# Mutating a minibinder against a bacterial cyclophilin-like protein

Our target is a bacterial cyclophilin-like domain-containing protein.

Target sequence: MVSEMQIKFTSNGKTMQATLESNNAAKHFYQLLPLTLKVEDFANAEKIATLPEKLNLQGLPAGTDADAGDITYYAPWGNLALFYKQQSYANGLIKLGKITGDSQFFKSLGQADVTIEPL

Starting binder sequence: NSKNFTAGELQKVADKLVEAKNRSEASKLLKKFFEEAGDNERKKEQVLALLKEKKEKIKDEDKKDRAQYIIDAALKFMAQ

The two are predicted to dock like this:
């Protein structure tokens, strides 16, 4: 049921679908949509954006690793992190979901705002 | 051009990184340092060692986690 939370990224005329996890942070993130965000690159591995509020972490693990195409939340700074390279395990990193297409999609973001909306 | 960082300047870079208040500030500091250091691998390794040393002294777990994340990011810049 919760695995049926589908979202769409749109930026600079390009779109990408993603499926969210069924955890409390992912549900909270879904409830914030739609969002229009400015993203910036971090460490040549991910795109980051501040969320309008901190996500509900109740019942979630202490951290996770991440792969290219993963949509995550970094709790220590309260930001969305959209990976296009691998990230080793990090405390405070929470998996929200994953894009369904080309794992490198997030690398192209940053020229224009990113719109995230429910499908 | 590679900037010839002094030992004191490297300490200040590491201090600013560990004390960064948000991810945007940390990102800007990392990009600036690695751009200014250029191909000076010794100075990059020195700031990495300072970050690891400072992280081990941090008692606040969230701040310690952020310091480790910055160390991982620095390693990614060095691997390019």
């Amino acid at each position: 049921m919760v695995s049926e939370m589908q979202i769409k990224f749109t930026s600079n005329g390009k779109t990408m679908q993603a499926t969210l996890e069924s955890n409390n942070a992912a549900k909270h993130f879904y409830q914030l949509l739609p969002l229009t965000l400015k993203v910036e690159d971090f460490a040549n591995a991910e795109k980051i954006a501040t969320l309008p509020e901190k996500l509900n972490l109740q019942g979630l693990p202490a951290g996770t690793d991440a792969d290219a195409g993963d949509i995550t939340y970094y709790a220590p700074w309260g930001n969305l992190a959209l990976f296009y390279k691998q990230q080793s395990y990090a405390n405070g990193l929470i998996k929200l979901g994953k894009i369904t297409g080309d794992s490198q999609f997030f690398k192209s973001l940053g020229q224009a705002d990113v719109t995230i909306e429910p499908l | 051009n590679s900037k010839n960082f002094t030992a004191g300047e490297l300490q200040k870079v590491a201090d600013k990184l560990v004390e960064a208040k948000n991810r945007s500030e940390a990102s800007k500091l990392l990009k600036k340092f690695f751009e200014e250091a250029g191909d000076n691998e010794r100075k990059k390794e020195q700031v990495l060692a300072l970050l690891k040393e400072k992280k081990e002294k941090i008692k606040d777990e969230d701040k310690k986690d952020r310091a480790q994340y910055i160390i991982d990011a620095a390693l990614k810049f060095m691997a390019q």

All the structures and binding outcomes here are computed predictions, not measurements.

## Step 1: R23Q

We begin on the binder's second helix with R23Q. The arginine lies against the target's F42, I48, Y74, W77 and N79 and forms a salt bridge with its E46. With this mutation, predicted affinity climbs steeply, and the variant becomes our parent, the design on which the next step builds.

Glutamine gives up the salt bridge and Y74, keeps F42, I48 and W77, and hydrogen-bonds to N79. A shorter, neutral side chain probably suits this largely hydrophobic spot, where burying a charge may cost more than a salt bridge repays.

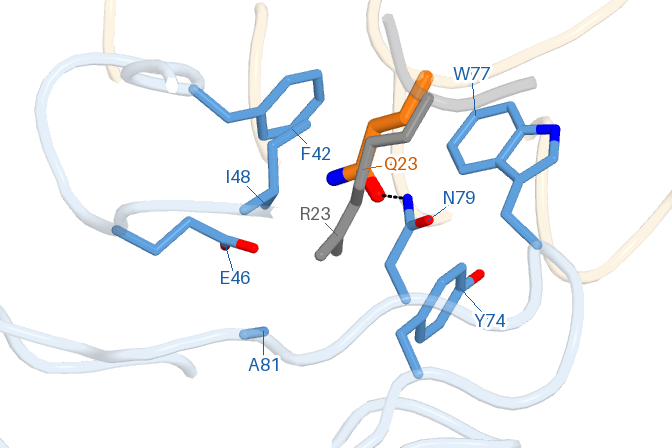
R23Q, with the old side chain gray, the new one orange, and target residues including F42, E46, W77 and N79 blue. Only one of the repeated predictions is pictured each time, with dashes for its possible hydrogen bonds; some don't hold up in repeat predictions, and the text doesn't count them.

## Step 2: R66M

Over on the fourth helix, we try R66M. This arginine rests on the target's P76 and W77 and hydrogen-bonds to the P76 backbone. For this variant, predicted affinity falls relative to the parent, so arginine stays.

Methionine still touches both residues but cannot donate the hydrogen bond, and the binder's Y69 stops packing against target E46. Hydrophobic contact alone seems insufficient here.

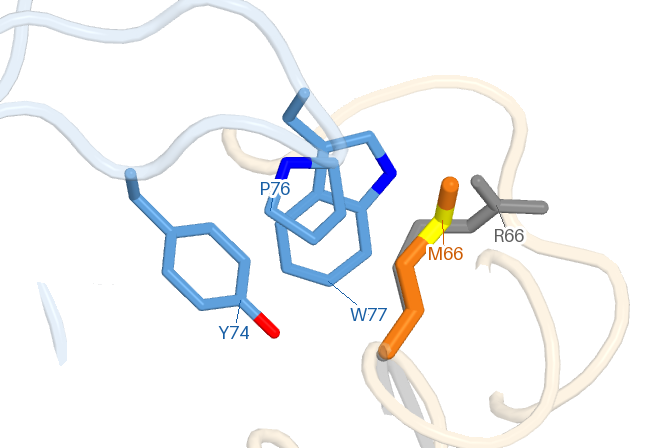
R66M beside the target's Y74, P76 and W77.

## Step 3: N22E+R66M

Now we pair two mutations, N22E+R66M. The binder's N22 sits in a loop and only grazes target W77, while R66 holds target P76 and W77. The pair is predicted to bind worse than the parent, and we set it aside.

Glutamate remains at the fringe, and methionine again lacks the backbone bond. The binder also loses the bond from S24 to target E40 and the packing of Y69 against target E46. Given step 2, R66M could account for the decline.

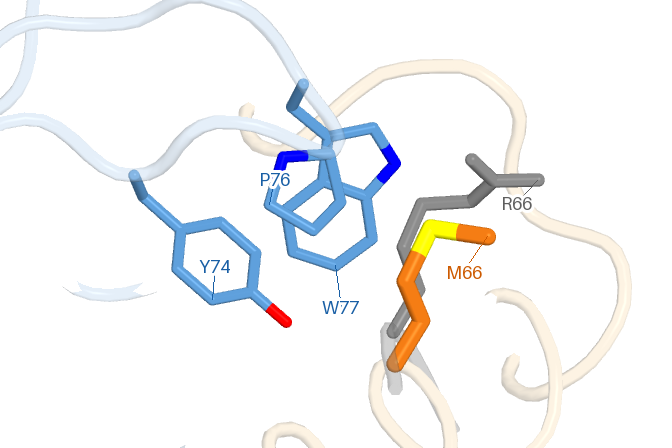
R66M from N22E+R66M, with the target's Y74, P76 and W77.

## Step 4: N22E

Here is N22E alone, replacing that loop asparagine at the edge of target W77. Computed against the parent, the outcome is positive for binding, and we carry E22 forward.

The contacts do not explain this: glutamate hardly reaches W77, and the binder's S24 loses its bond to target E40. But notice that a helpful mutation was hidden inside the previous pair.

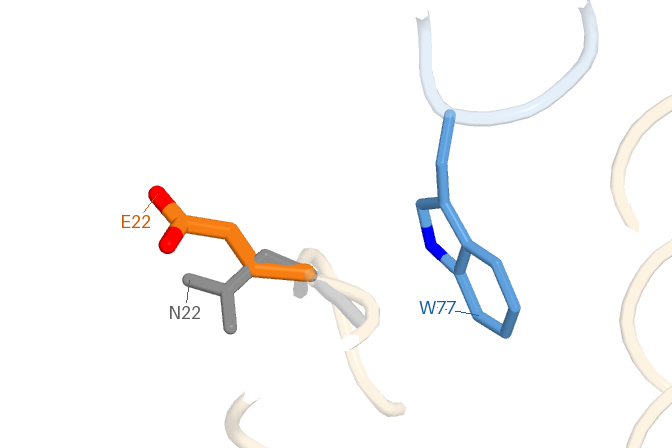
N22E near the target's W77.

## Step 5: D65S

Next comes D65S, on the fourth helix. The aspartate makes a backbone hydrogen bond with target Y74, and it both packs against and hydrogen-bonds to target N91. Predicted binding deteriorates versus the parent, so we keep aspartate.

Serine preserves both hydrogen bonds but loses the packing against N91. That suggests the position needs enough side chain to cover the target's surface.

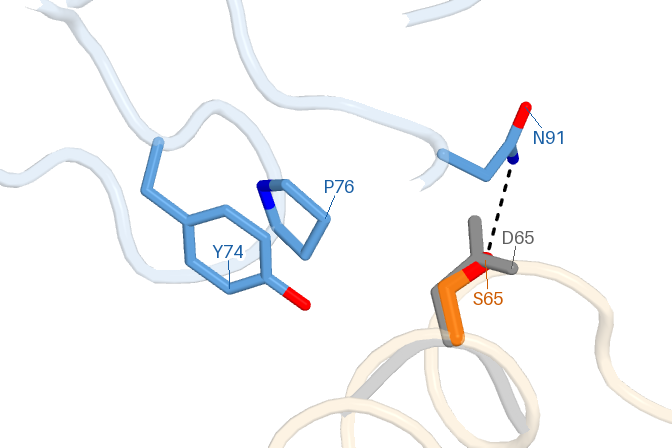
D65S with the target's Y74, P76 and N91.

## Step 6: Q23R+A26E

Back on the second helix, we make Q23R+A26E. The glutamine touches the target's F42, I48 and W77 and bonds to its N79, and the alanine sits against the same W77. Where both mutations are made, modelled affinity drops sharply, and neither is kept.

Arginine retains those contacts and restores the salt bridge to target E46. Glutamate hydrogen-bonds to W77, while the binder's I70 loses touch with that ring. The added polar bonds may not repay the burial of two charges, though this pair cannot tell us how the cost divides.

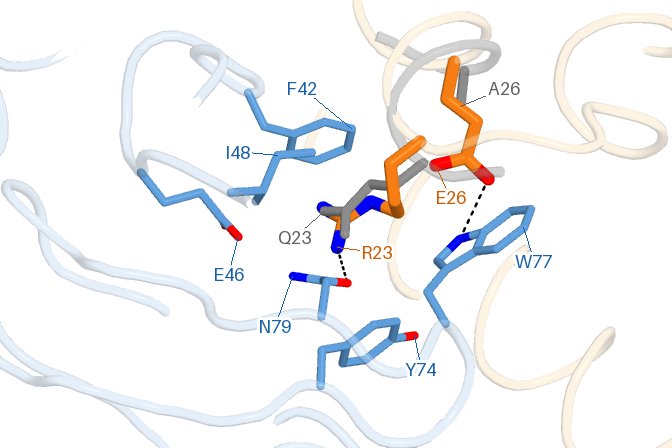
Q23R+A26E among target residues including F42, E46, W77 and N79.

## Step 7: Q23R

Let's take Q23R by itself, again removing the glutamine that bonds to target N79. For this variant, expected affinity falls far below the parent's, and glutamine stays.

This time arginine leaves the target's F42 and reaches its A49 and T50, with a hydrogen bond to T50 and a salt bridge to E40. So arginine alone is enough for a large loss, and a different acidic partner apparently does not compensate.

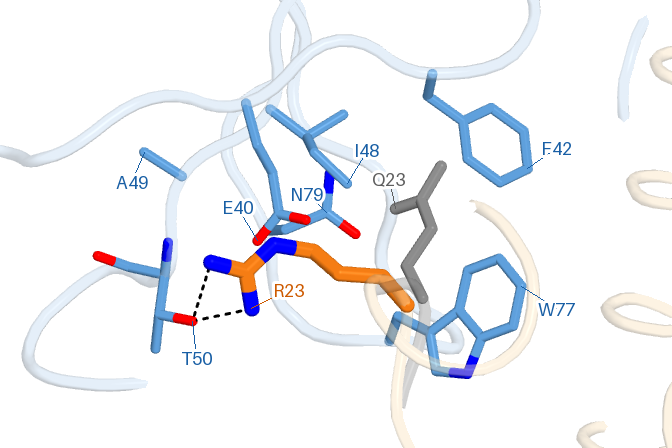
Q23R with target residues including E40, I48, T50 and W77.

## Step 8: A73K

With A73K we change a fourth-helix alanine whose methyl group rests on target F42. The variant is expected to bind much worse, so the parent stands.

Lysine keeps F42 and adds the target's A43, a salt bridge to its E46 and a hydrogen bond to its Q87. But look along the helix: the binder's D65 and R66 lose their bonds to target Y74 and P76, respectively. The long side chain may be disturbing how the whole helix sits.

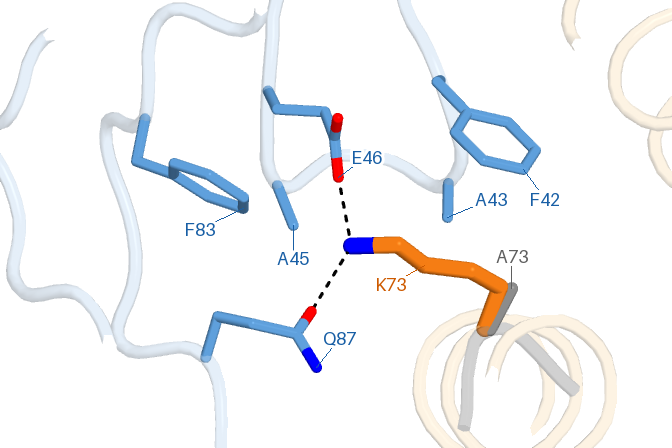
A73K with target residues including F42, A43, E46 and Q87.

## Step 9: S27N+F77Y

S27N+F77Y involves both helices. The binder's S27 touches target F42 and hydrogen-bonds to the backbone of target D41, while the binder's F77 leans on target A43. The computed comparison with the parent comes out positive for binding, and both mutations go forward.

Asparagine keeps serine's contacts and adds a bond to target E40, and tyrosine stays on A43. Nearby, the binder's S24 regains E40 and its K31 bonds to the D41 backbone. This richer polar network is a plausible cause, but neither mutation is tested alone, so they share the credit.

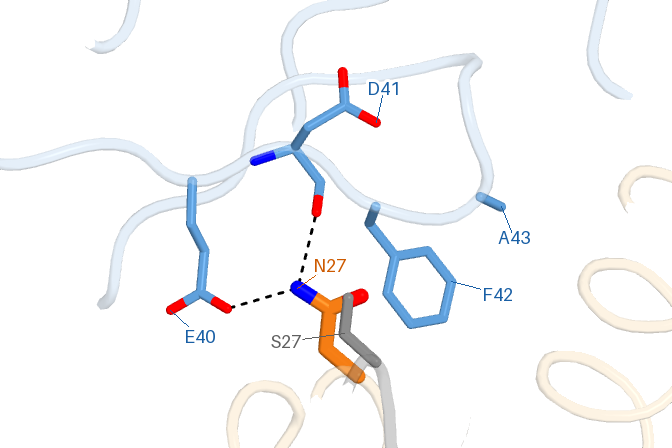
S27N beside the target's E40, D41, F42 and A43.

## Step 10: D65L

D65L returns us to the aspartate that bonds to target Y74 and N91. Predicted binding holds steady versus the parent, which we retain.

Leucine loses the hydrogen bond to N91 but keeps the backbone bond and lies against both N91 and target P76. The binder's Y69 also picks up target W77. Extra packing seems to make up for the missing bond, which fits what serine suggested.

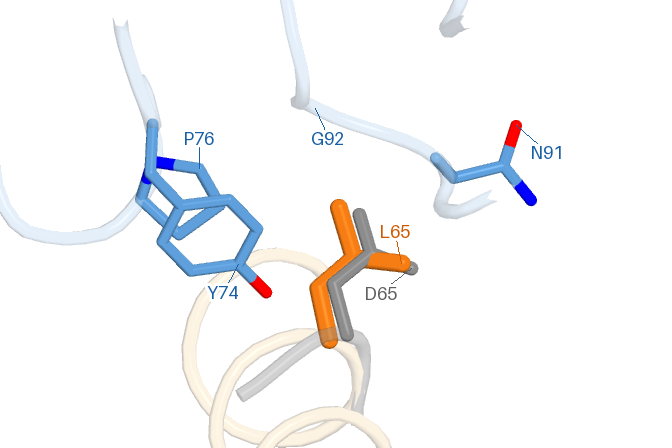
D65L with the target's Y74, P76, N91 and G92.

## Step 11: A26L

Now A26L, at the second-helix alanine facing target W77. With leucine in place, predicted affinity drops a long way, and we keep alanine.

Leucine reaches the target's F42 as well as W77, yet the binder's Q23, D65 and R66 lose their bonds to target N79, Y74 and P76, respectively. There is probably room for only a small side chain here, a reading also consistent with the pair containing A26E.

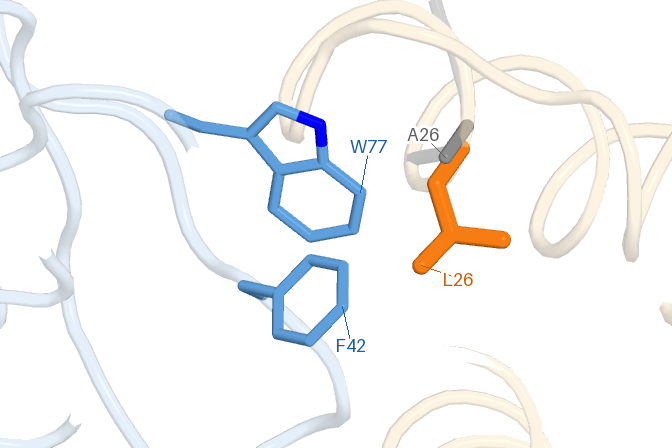
A26L beside the target's F42 and W77.

## Step 12: Q23R+A73S

Q23R+A73S replaces two binder residues that touch target F42, the glutamine also bonding to target N79. For this pair, modelled affinity falls steeply relative to the parent, and we take neither mutation.

Serine stays on F42. Arginine bonds to N79 and forms its salt bridge with target E46, while the binder's S24 lets go of target E40. Arginine could explain the whole loss, so we learn little about serine.

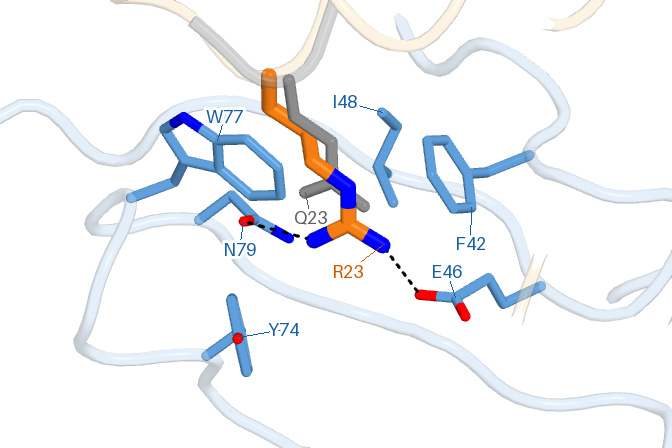
Q23R from Q23R+A73S, with target residues including F42, E46 and N79.

## Step 13: R66Y

R66Y puts an aromatic ring in place of the arginine that holds target P76 and W77. This variant is expected to bind far worse, so the parent is unchanged.

Tyrosine touches only W77, losing both the packing and the hydrogen bond at P76. Among other losses, the neighboring binder residue D65 gives up its bond to target Y74. A rigid ring probably cannot follow the path of the flexible arginine.

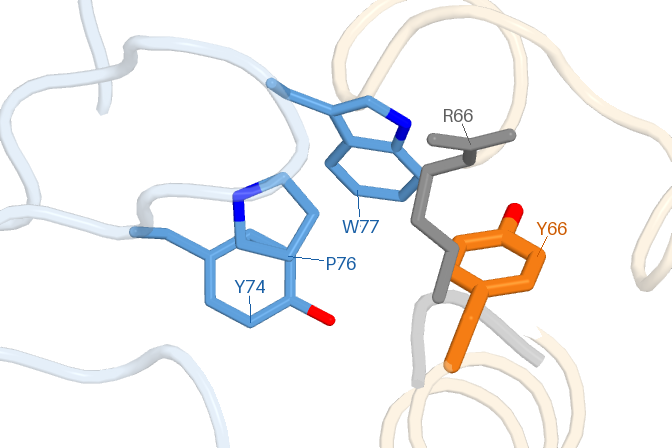
R66Y with the target's Y74, P76 and W77.

## Step 14: E22I+D65Y

In E22I+D65Y, we replace the loop glutamate that skims target W77 and the aspartate that bonds to target Y74 and N91. Computed against the parent, the result is negative for binding, and we leave both behind.

Isoleucine remains peripheral. Tyrosine, like leucine before it, trades the N91 hydrogen bond for contact with target P76. The cost could come from giving up E22, from the larger ring, or from both.

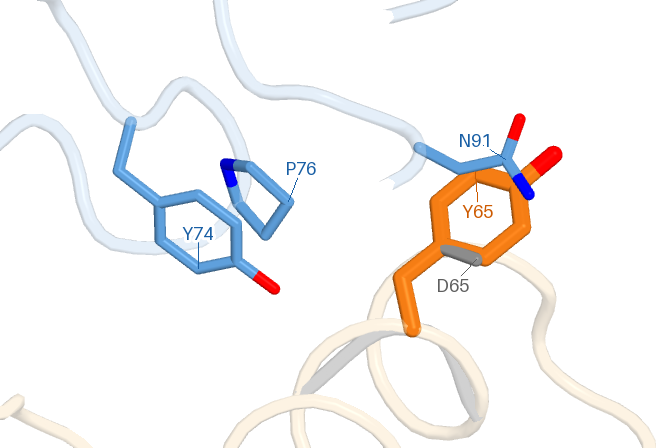
D65Y from E22I+D65Y, with the target's Y74, P76 and N91.

## Step 15: Y69S

Y69S takes us to the middle of the fourth helix. This tyrosine sits among the target's F42, E46, Y74 and A90 and hydrogen-bonds to E46. Predicted binding deteriorates severely versus the parent, so tyrosine stays.

Serine finds no lasting contact, and the binder shifts on the target. Even the second helix is affected, with N27, L30 and K31 each losing an interaction. I read the tyrosine as an anchor for the whole interface.

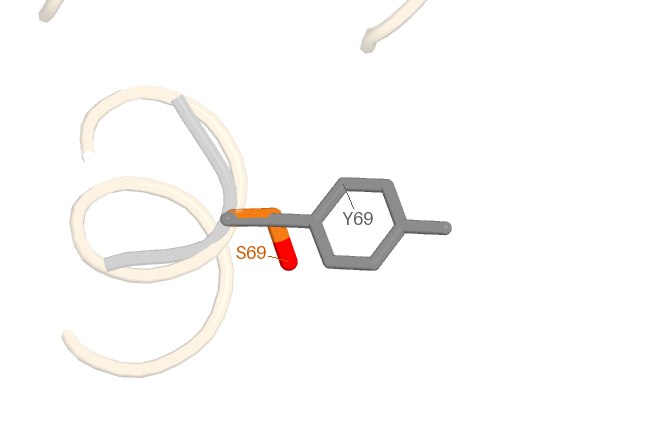
Y69S, with the parent laid onto the new pose and no target residue near enough to draw.

## Step 16: L30Y

On the second helix, L30Y replaces a leucine that touches target F42. Where this mutation is made, computed affinity drops heavily, and we keep leucine.

The tyrosine, although larger, makes no consistent contact with the target. Its ring likely cannot fit where the branched leucine meets F42.

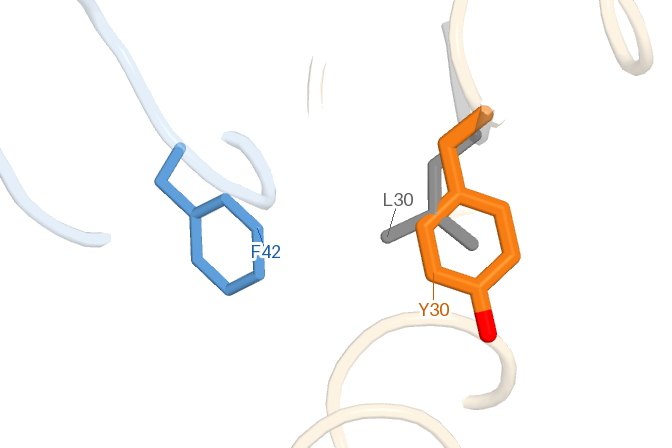
L30Y near the target's F42.

## Step 17: R66A

R66A shortens the arginine on target P76 and W77 to a methyl group. For this variant, predicted affinity falls relative to the parent, and arginine remains.

Alanine touches W77 but loses P76 entirely, and the binder's A26 comes off W77. Every replacement we have seen here lacks the bond to the P76 backbone, which suggests that it matters. Alanine's milder loss also hints that tyrosine pays an extra price for its shape.

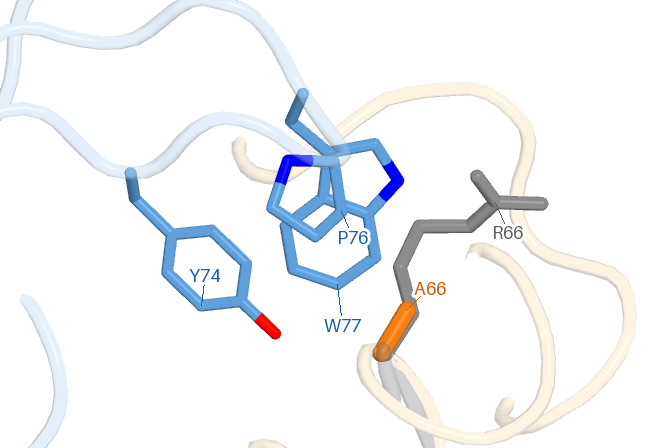
R66A beside the target's Y74, P76 and W77.

## Step 18: Q23R

We now make Q23R in the parent carrying N27 and Y77, where glutamine still touches the target's F42, I48 and W77 and bonds to its N79. The variant is predicted to bind far worse, and it is not kept.

Arginine lies against I48, W77 and N79, with no F42 contact, hydrogen bond or salt bridge. It fares poorly with or without an acidic partner, so its size or charge seems mismatched to this site.

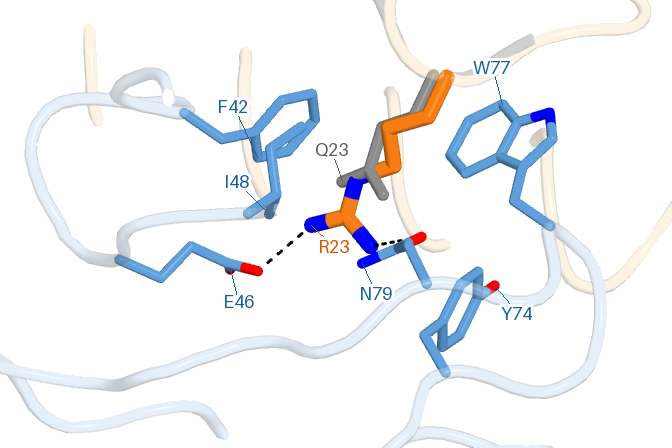
Q23R with target residues including F42, I48, W77 and N79.

## Step 19: Y69M

Y69M puts a flexible hydrophobic chain in place of the tyrosine among target F42, E46, Y74 and A90. The computed outcome is strongly negative for binding, and the parent stands.

The variant cannot be placed reliably on the target, so we have no new contacts to interpret. Together with serine, it suggests that this position needs the ring, its hydroxyl, or both.

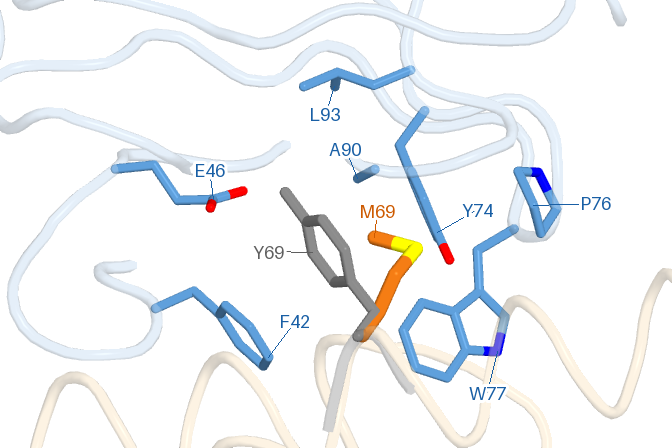
Y69M, with the variant laid onto the parent's pose among target residues including F42, E46, Y74 and A90.

## The design with N22E+R23Q+S27N+F77Y

The best design overall is the parent from step 9. It is predicted to bind far better than the start, and its interface is modelled with confidence.

Final binder sequence: NSKNFTAGELQKVADKLVEAKEQSEANKLLKKFFEEAGDNERKKEQVLALLKEKKEKIKDEDKKDRAQYIIDAALKYMAQ

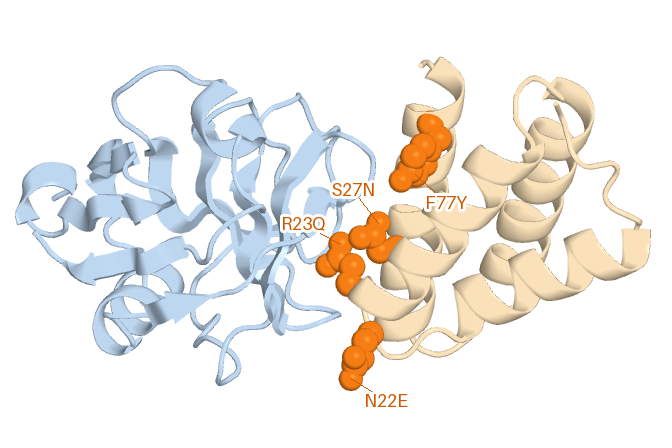
The whole complex, with the target pale blue, the binder pale orange and the side chains of N22E+R23Q+S27N+F77Y as orange spheres.

So what does this target want? The predictions favor two helices fitted closely around its F42 and W77, with hydrogen bonds along the edges. On the binder, that means a neutral glutamine at 23 bonding to target N79, a tyrosine at 69 bonding to target E46, and an arginine at 66 reaching the target's P76 backbone. They favor small alanines at 26 and 73 and leucine at 30, all directly against the target's aromatic rings.

Toward the rim, they favor glutamate at binder position 22, for reasons the contacts leave open, and N27 together with Y77. Position 65 accepts aspartate or leucine about equally, while serine does less well.

The things to avoid are arginine at 23, long side chains at 26 and 73, tyrosine at 30 or 66, and giving up Y69. Be wary, too, of adding a salt bridge for its own sake: in these predictions, a side chain that fits and preserves its neighbors' hydrogen bonds appears to count for more.